# Reading a minibinder's interface with a PPC domain protein

The starting design is an 83-residue minibinder that rests mainly its first and third helices against strands and loops of its target, a PPC domain-containing protein from Desulfovibrionaceae. Nothing here comes from an experiment: every structure and every effect on binding is computed.

Target: MSHLLKRLPKGADLLDALTAVCKEHNITRGSVQVIGALEKAMLGFYLQDEQRYINHAVDENVEILIGVGNVSIKDGEPFIHLHLTLSRHDGSCLGGHAVAGCPIFAAEACILQLEGDPLVRGLDEATGLYLWTKS

Starting binder: VRGEYESEEYIVDKFIKWFGEEKLAKAKSLPPLPLPKSLSPADLEKEIAKTYREFGKAQTQGDSDDFLRYMVAYAELLRRKNQ

The two are predicted to dock like this:
């Protein structure tokens, strides 16, 4: 079990930046925490009955108040599953599933690498989501 | 949005507005996802719905190559539908 602290690069996509850290350090199983600020954010929400995402575009600068998630393996690559609670300039909050389209202004991550076999995601037909197939 | 009355032009325009034209150019440069060469109208609609769901799931991985490939695939299927 080891902790990794990393400053993420400005302008990079949040999920891509976290994934790159996991690739660089061969992290296949772990927990993720991130705080900072994003230039803008794209938040997903899963419509369970329709088994599809809708997105909420937040086209303004935001703070990352809470960024929590995990890293596992999907299709042989590190996969970051991350949820965000963000604040807007007036202090109001919103949140959702972090998806592509969250460019970093400044972000600092803590990744806890856990020992064990990689957690592997596969399609779960009942939910339509890519979930761990074995733990 | 359900049904969205989407076209290739609409989703490409939304993509450019959020990710930029350089990202679109990268997406078009990637090896394309294989798509059925010929589809009945009913099978085309099924393929569009399937590809839309996969595009939405791929976004959770970031703006990865898969996300970009699914966006291009979805756009191509919408182009076929509107021919």
């Amino acid at each position: 079990m080891s902790h990794l602290l990393k400053r993420l690069p400005k302008g990079a996509d949040l999920l891509d930046a976290l994934t790159a850290v996991c690739k660089e350090h061969n992290i296949t199983r772990g927990s993720v925490q991130v705080i900072g600020a994003l230039e803008k954010a794209m938040l997903g929400f899963y419509l369970q009955d329709e088994q599809r995402y809708i997105n909420h575009a937040v086209d303004e600068n935001v703070e990352i108040l809470i960024g929590v998630g995990n890293v596992s393996i999907k299709d042989g690559e590190p996969f970051i599953h991350l949820h965000l609670t963000l604040s807007r300039h007036d202090g109001s909050c919103l949140g959702g599933h972090a998806v592509a389209g969250c460019p970093i202004f400044a972000a600092e991550a803590c990744i806890l690498q856990l020992e064990g076999d990689p957690l592997v995601r596969g399609l779960d037909e009942a939910t339509g989501l890519y979930l761990w197939t074995k733990s | 949005v359900r049904g969205e009355y989407e076209s290739e032009e609409y989703i490409v325009d939304k993509f450019i507005k959020w990710f930029g034209e350089e990202k679109l150019a990268k997406a078009k440069s990637l090896p394309p996802l294989p798509l059925p060469k010929s589809l009945s109208p009913a099978d085309l609609e099924k393929e569009i719905a399937k590809t839309y769901r996969e595009f939405g799931k791929a976004q959770t991985q970031g703006d990865s190559d898969d996300f970009l490939r699914y966006m291009v695939a979805y756009a191509e299927l919408l182009r076929r539908k509107n021919q």

On binder helix 1, Trp18 and Phe19 cover a patch around target Met42 and Gly101. On helix 3, Gln59 hydrogen-bonds to the target while Lys57 and Thr60 lean on target Tyr53. The following loop brings binder Asp63 close to target Asp13 and Asp16, which share its negative charge.

All substitutions are in the binder. Each mutant is compared with the parent sequence, meaning the best design so far.

## Helix 3 and the adjoining loop

Q: Binder Gln59 hydrogen-bonds to target Asn55, touches Val99 and pairs backbones with Ala100. Is the glutamine 59 to methionine mutant predicted to be the better binder?

A: No, it is predicted to be far worse, with no reliable bound arrangement. Methionine has similar reach but lacks the amide, so losing the bond to target Asn55 is a plausible cause.

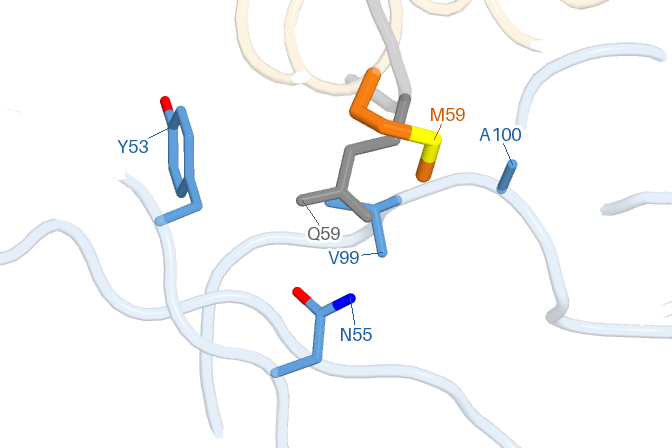
Glutamine 59 (gray) to methionine (orange), overlaid on the parent's pose, with target Tyr53, Asn55, Val99 and Ala100 in blue. Here and below, any dashes link polar atoms that lie close in one sampled model; the text follows the consensus of the predictions, so the two can differ.

Q: Binder Lys57 lies against target Tyr53 and hydrogen-bonds to the Gly128 backbone. What's the likely effect of lysine 57 to glutamine?

A: Likely a gain in binding, and this becomes the parent sequence. Glutamine keeps the backbone bond and rests on target Tyr130, while binder Tyr52 gains a hydrogen bond to the backbone of target Tyr53. The new packing may help, as may removing a positive charge near target Lys74.

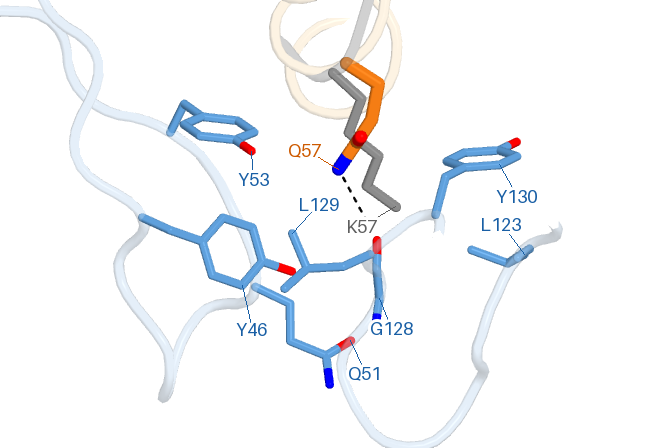
Lysine 57 to glutamine, with target Tyr53, Gly128 and Tyr130.

Q: Binder Asp63 touches target Asp13 and makes a backbone hydrogen bond to Asp16, despite their like charges. Does aspartate 63 to arginine compromise binding?

A: Yes, predicted binding is severely compromised, and no convincing complex forms. Opposite charges look attractive on paper, but arginine may be too long for this spot.

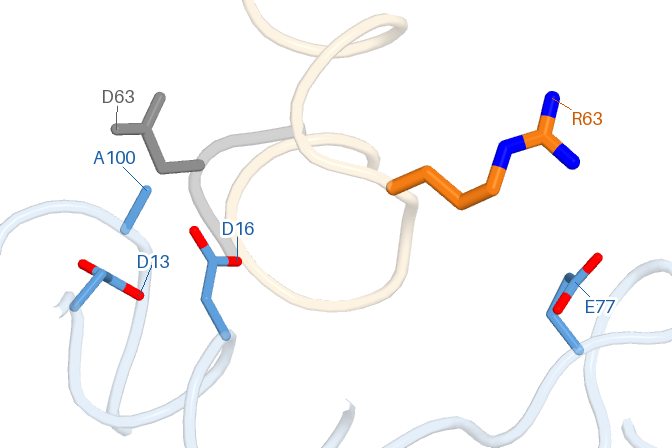
Aspartate 63 to arginine, overlaid on the parent's pose near target Asp13 and Asp16.

Q: Suppose we change glutamine 59 to isoleucine, replacing the partner of target Asn55. Would that be an upgrade?

A: No, a steep predicted downgrade, with no dependable fit. As with methionine, a hydrophobic side chain apparently cannot stand in for the amide.

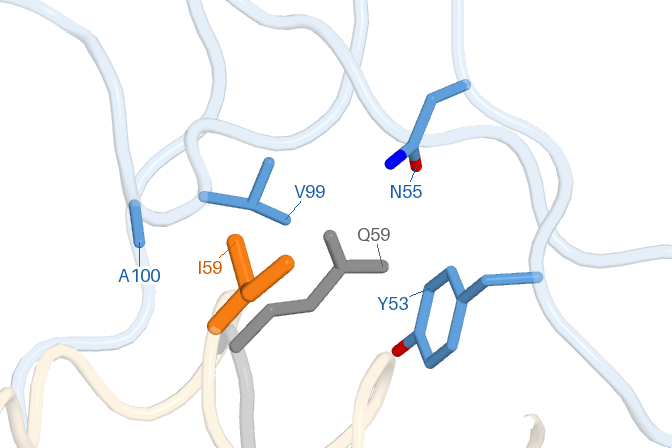
Glutamine 59 to isoleucine, overlaid on the parent's pose near target Asn55 and Val99.

Q: Binder Gly56 grazes target Tyr53, and binder Asp63 adjoins the target's aspartates. May I ask whether glycine 56 to tyrosine with aspartate 63 to lysine is bad news for binding?

A: Yes, very bad news in the prediction, which cannot place the binder reliably. Tyrosine may crowd the interface, or lysine may share arginine's difficulty.

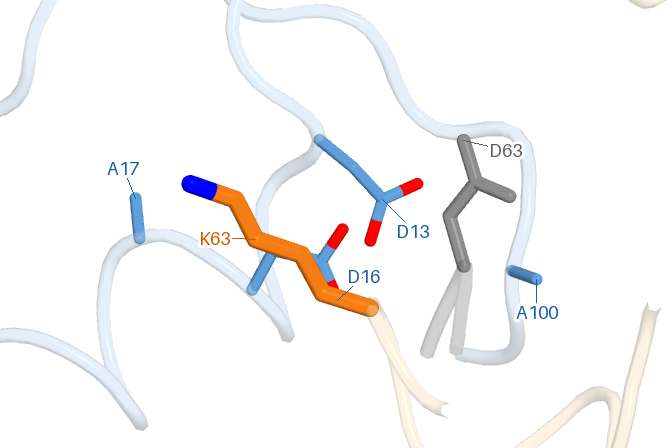
Aspartate 63 to lysine, overlaid on the parent's pose near target Asp13 and Asp16.

Q: Binder Tyr52 rests on target Arg52 and bonds to the Tyr53 backbone. Is tyrosine 52 to tryptophan, with aspartate 63 to histidine at the acidic patch, predicted to bind better?

A: No, it is predicted to be far worse. Without a trustworthy structure, neither substitution can be singled out.

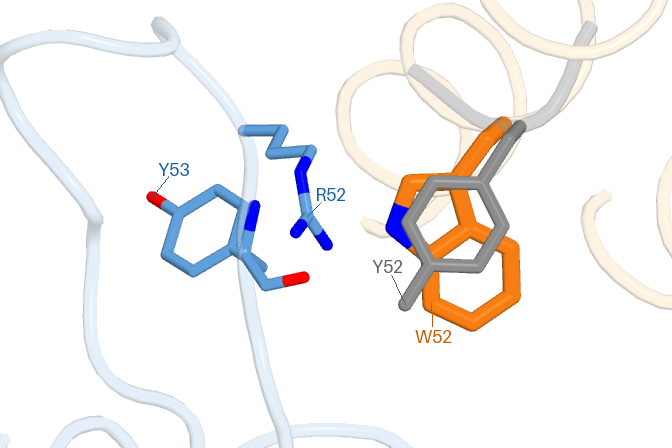
Tyrosine 52 to tryptophan, overlaid on the parent's pose near target Arg52 and Tyr53.

## Helix 1 and the turn after helix 3

Q: Binder Trp18 spreads over target Lys40, Ala41, Met42, Ala57 and Asp59, and hydrogen-bonds to the Gly101 backbone. What's the likely effect of tryptophan 18 to asparagine?

A: Likely a large loss in binding, and the binder finds no settled position. A small amide presumably cannot cover the surface that the broad indole ring does.

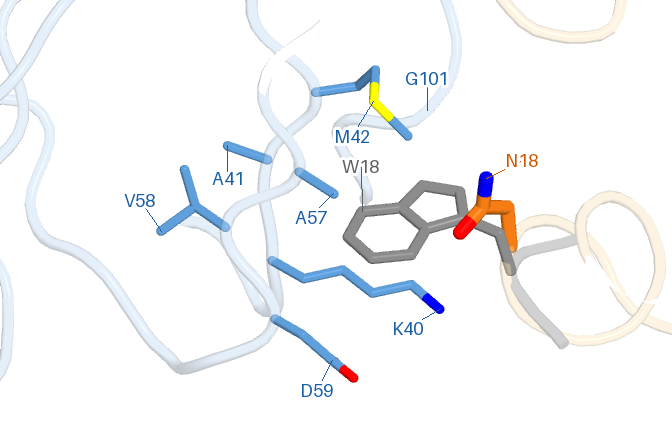
Tryptophan 18 to asparagine, overlaid on the parent's pose near target Lys40, Met42 and Gly101.

Q: Binder Gln61 touches target Phe79, and binder Asp63 touches target Asp13. Tell me, does glutamine 61 to methionine with aspartate 63 to tyrosine compromise binding?

A: Yes, modelled binding is compromised. Methionine contacts target Lys74 and Phe79, and tyrosine lies against both target aspartates. These contacts look reasonable and do not explain the loss.

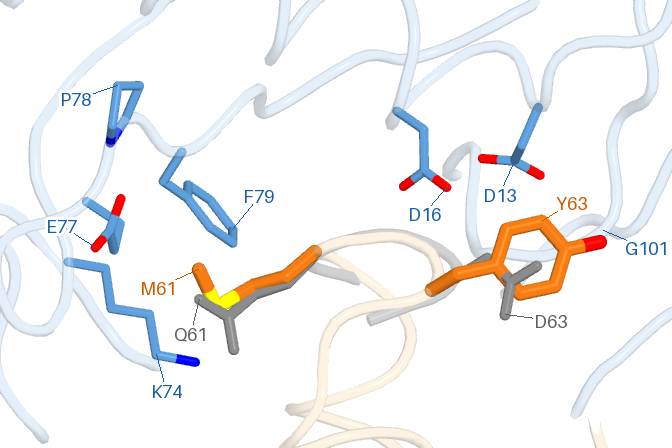
Glutamine 61 to methionine and aspartate 63 to tyrosine, with target Asp13, Asp16, Lys74 and Phe79.

Q: Binder Gly56 skims target Tyr53, while binder Gly62 skims target Asp13, Leu15, Asp16 and Ala100. Would glycine 56 to isoleucine with glycine 62 to tyrosine be an upgrade?

A: No, a major predicted downgrade, without a credible complex. Glycine allows close approach and unusual backbone angles, and either bulky replacement could take that away.

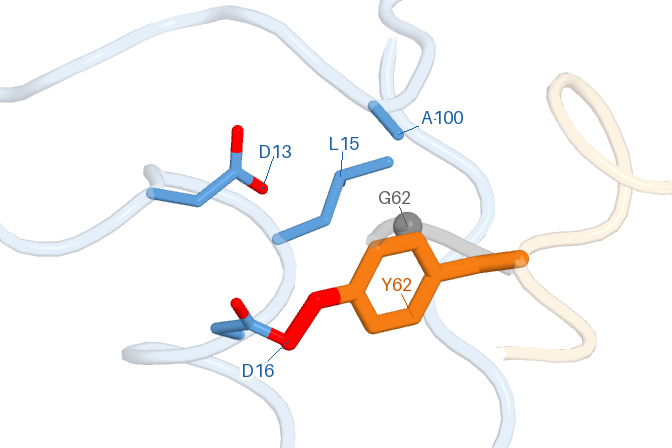
Glycine 62 to tyrosine, with target Asp13, Leu15, Asp16 and Ala100.

Q: Binder Phe19 covers target Ala100 and Gly101. Might phenylalanine 19 to tyrosine, with aspartate 63 to histidine beside target Asp16, be bad news for binding?

A: Yes, it is predicted to be bad news. Tyrosine keeps the same partners and histidine adds a hydrogen bond to target Asp16. However, binder Trp18 and Tyr52 lose their bonds to target Lys40 and Tyr53, respectively, which may outweigh the local gain.

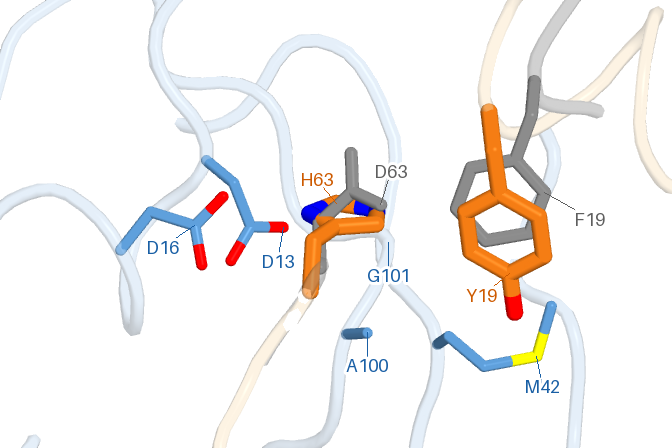
Phenylalanine 19 to tyrosine and aspartate 63 to histidine, with target Asp13, Asp16, Ala100 and Gly101.

## Across the helical face

Q: Binder Gln59 bonds to target Asn55, and binder Thr60 nestles among target Tyr53, Phe79 and His97. Is glutamine 59 to methionine with threonine 60 to serine predicted to bind better?

A: No, it is predicted to be far worse, with its placement uncertain. Methionine alone already does this, so we learn only that serine does not rescue it.

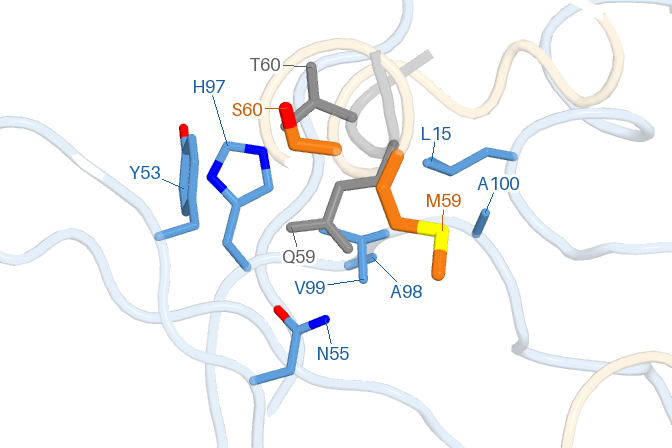
Glutamine 59 to methionine and threonine 60 to serine, overlaid on the parent's pose near target Tyr53, Asn55 and His97.

Q: Binder Gln57 reaches target Gly128 and Tyr130. What's the likely effect of glutamine 57 to glycine?

A: Likely a loss in binding. Glycine gives up both contacts and only brushes target Tyr53 and Lys74. The position seems to need a side chain, and glycine may also loosen the helix.

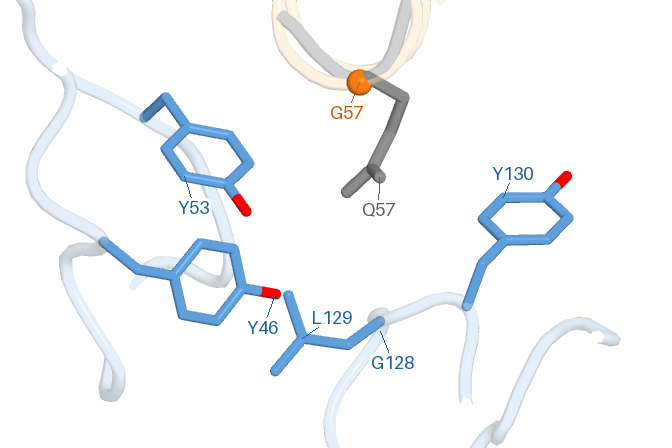
Glutamine 57 to glycine, with target Tyr53, Gly128 and Tyr130.

Q: Binder Trp18, Gln57, Thr60 and Phe67 touch target Met42, Tyr130, Tyr53 and Ala100, respectively. Is binding compromised by combining tryptophan 18 to tyrosine, glutamine 57 to arginine, threonine 60 to isoleucine and phenylalanine 67 to leucine?

A: Yes, predicted binding suffers badly, and no clear docking emerges. Shrinking binder Trp18 is a reasonable suspect, but the effects cannot be separated.

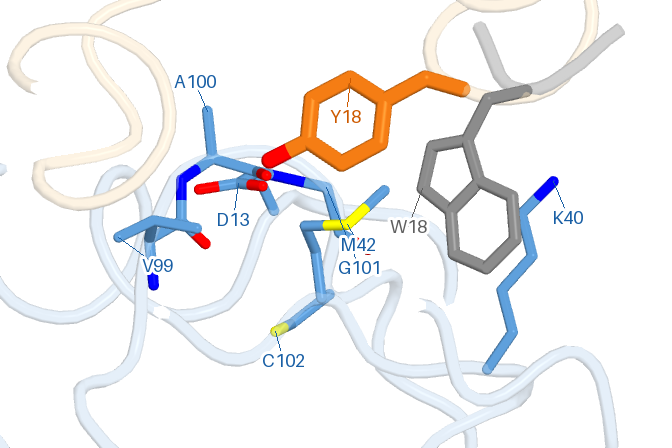
Tryptophan 18 to tyrosine, overlaid on the parent's pose near target Lys40, Met42 and Gly101.

Q: Binder Phe19 and Tyr52 rest on target Ala100 and Arg52, while binder Lys17 and Ser64 scarcely reach target Lys40 and Asp16. Suppose we combine lysine 17 to alanine, phenylalanine 19 to leucine, tyrosine 52 to tryptophan and serine 64 to alanine. Is that an upgrade?

A: No, a large predicted downgrade, with no reliable fit. Both mutants carrying Trp52 fare very poorly, though neither isolates it.

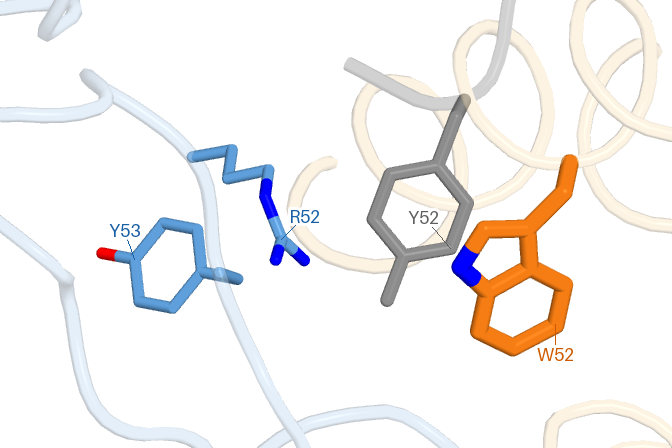
Tyrosine 52 to tryptophan, with target Arg52 and Tyr53.

Q: In the parent sequence, Arg53 only brushes target Glu50, Gln51 and Arg52. May I ask whether arginine 53 to alanine is bad news?

A: Yes, bad news for predicted binding. The binder sits differently, with the alanine just reaching target Ala57. Arginine may help orient it, but such light contacts leave the cause unclear.

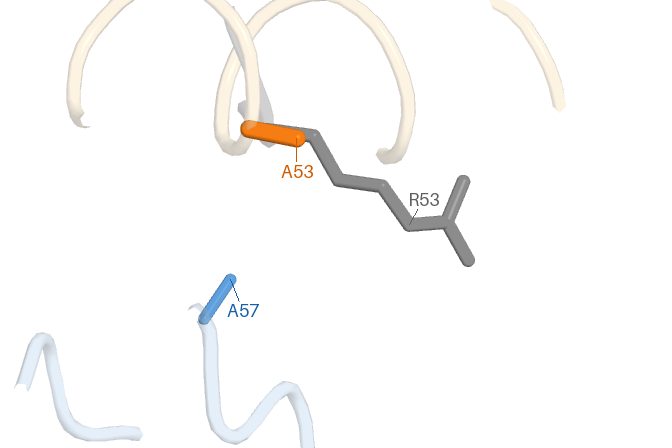
Arginine 53 to alanine near target Ala57, with the parent binder overlaid on the mutant's pose.

Q: Binder Tyr52 and Gln59 bond to target Tyr53 and Asn55, while binder Gly62 and Ser64 graze target Asp16. Is a mutant with tyrosine 52 to histidine, glutamine 59 to serine, glycine 62 to proline and serine 64 to lysine predicted to bind better?

A: No, it is predicted to be far worse and lacks a well-defined complex. Losing binder Gln59 may be enough, though proline could also distort the loop.

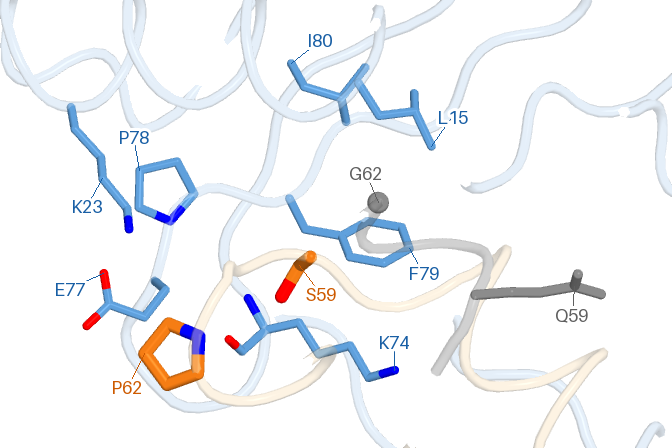
Glutamine 59 to serine and glycine 62 to proline, overlaid on the parent's pose with target Leu15, Lys74 and Phe79.

## Around target Tyr53 and the acidic patch

Q: Binder Gly56 hardly meets target Tyr53, and binder Asp63 still faces like charge. What's the likely effect of glycine 56 to serine with aspartate 63 to isoleucine?

A: Likely a gain in binding, and both substitutions enter the parent sequence. Serine settles against target Tyr53, while isoleucine contacts target Asp13 and Asp16 and keeps the backbone bond. Binder Gln59 engages target Ala100 more fully, although binder Thr60 and Phe67 lose touch with target Phe79 and Ala100. Filling a small gap, relieving repulsion or both could account for the gain.

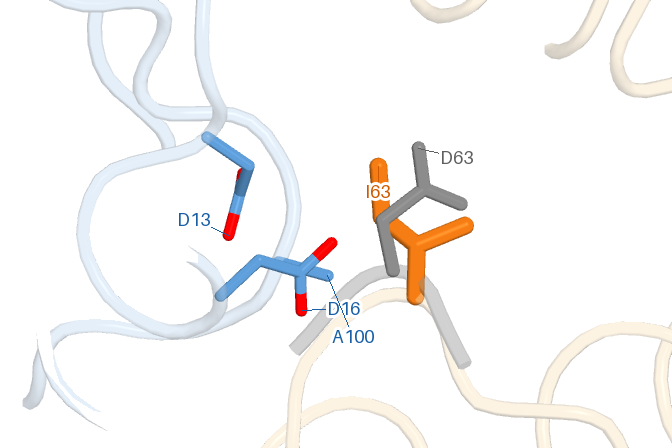
Aspartate 63 to isoleucine, with target Asp13, Asp16 and Ala100.

Q: Binder Gln57 now rests on target Tyr53 and Tyr130, while binder Ser7, Tyr10 and Lys14 make no lasting contact. Do serine 7 to asparagine, tyrosine 10 to alanine, lysine 14 to tryptophan and glutamine 57 to glutamate together compromise binding?

A: They don't; they are predicted to strengthen it, giving a new parent sequence. Glutamate forms a salt bridge with target Lys74 and stays against Tyr130, and tryptophan reaches target Met42. Either could contribute. Binder Asn7 and Ala10 make no steady contact, and binder Ser56 loses its packing against target Tyr53.

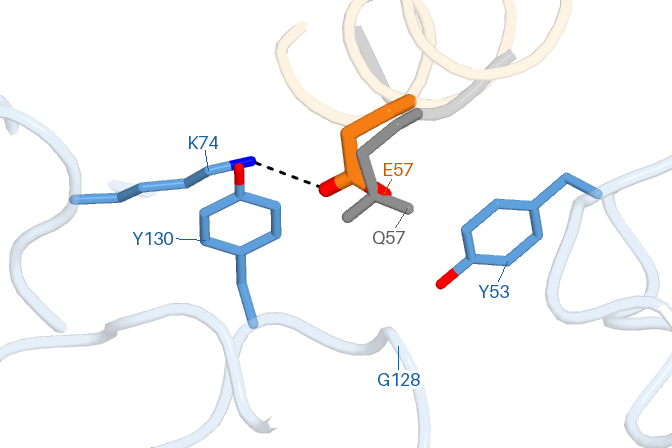
Glutamine 57 to glutamate, with target Tyr53, Lys74, Gly128 and Tyr130.

Q: Suppose we change glutamate 57 to phenylalanine, replacing the partner of target Lys74 and Tyr130. Would that be an upgrade?

A: No, the prediction is more of a wash, so the parent sequence keeps glutamate. The ring lies among target Tyr46, Tyr53, Leu129 and Tyr130, and this packing may offset the lost salt bridge.

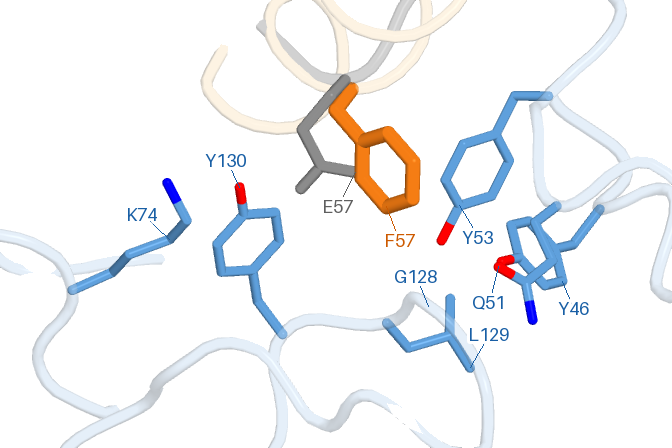
Glutamate 57 to phenylalanine, with target Tyr46, Tyr53, Lys74, Leu129 and Tyr130.

## The whole interface

The best design carries Asn7, Ala10, Trp14, Ser56, Glu57 and Ile63. It is predicted to bind far better than the start, with a confidently modelled interface.

Final binder: VRGEYENEEAIVDWFIKWFGEEKLAKAKSLPPLPLPKSLSPADLEKEIAKTYREFSEAQTQGISDDFLRYMVAYAELLRRKNQ

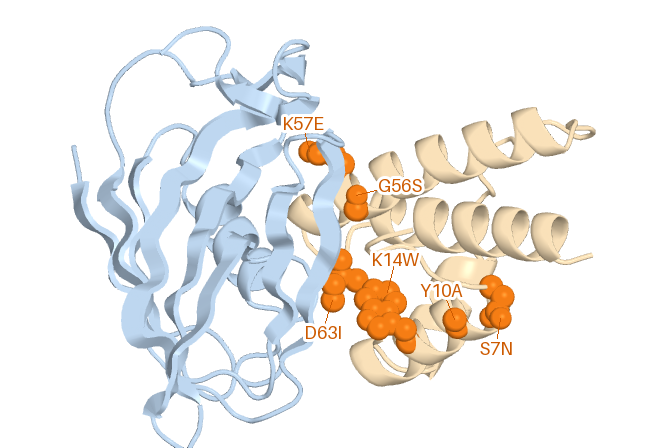
The final complex, with the target pale blue, the binder pale orange and side chains that differ from the start as orange spheres.

The predictions favor a binder that keeps two anchors: the broad ring of Trp18 over the target's Met42 patch, and the amide of Gln59 against target Asn55. They also favor retaining binder Arg53. Binder Phe19, Tyr52, Thr60, Gln61 and Gly62 are sensible to keep, though they are only ever changed alongside other residues.

Binder position 57 does best with a side chain that reaches target Tyr130, whether glutamate paired with target Lys74 or phenylalanine among the target's tyrosines. A small serine at 56, an uncharged isoleucine at 63 and a tryptophan at 14 are favored as parts of combinations.

The predictions argue against shrinking binder Trp18, making position 59 hydrophobic or stripping the side chain from 57, and less directly against bulk at 56 or 62. They also disfavor a long, positive side chain at 63, however inviting the target's acidic patch looks.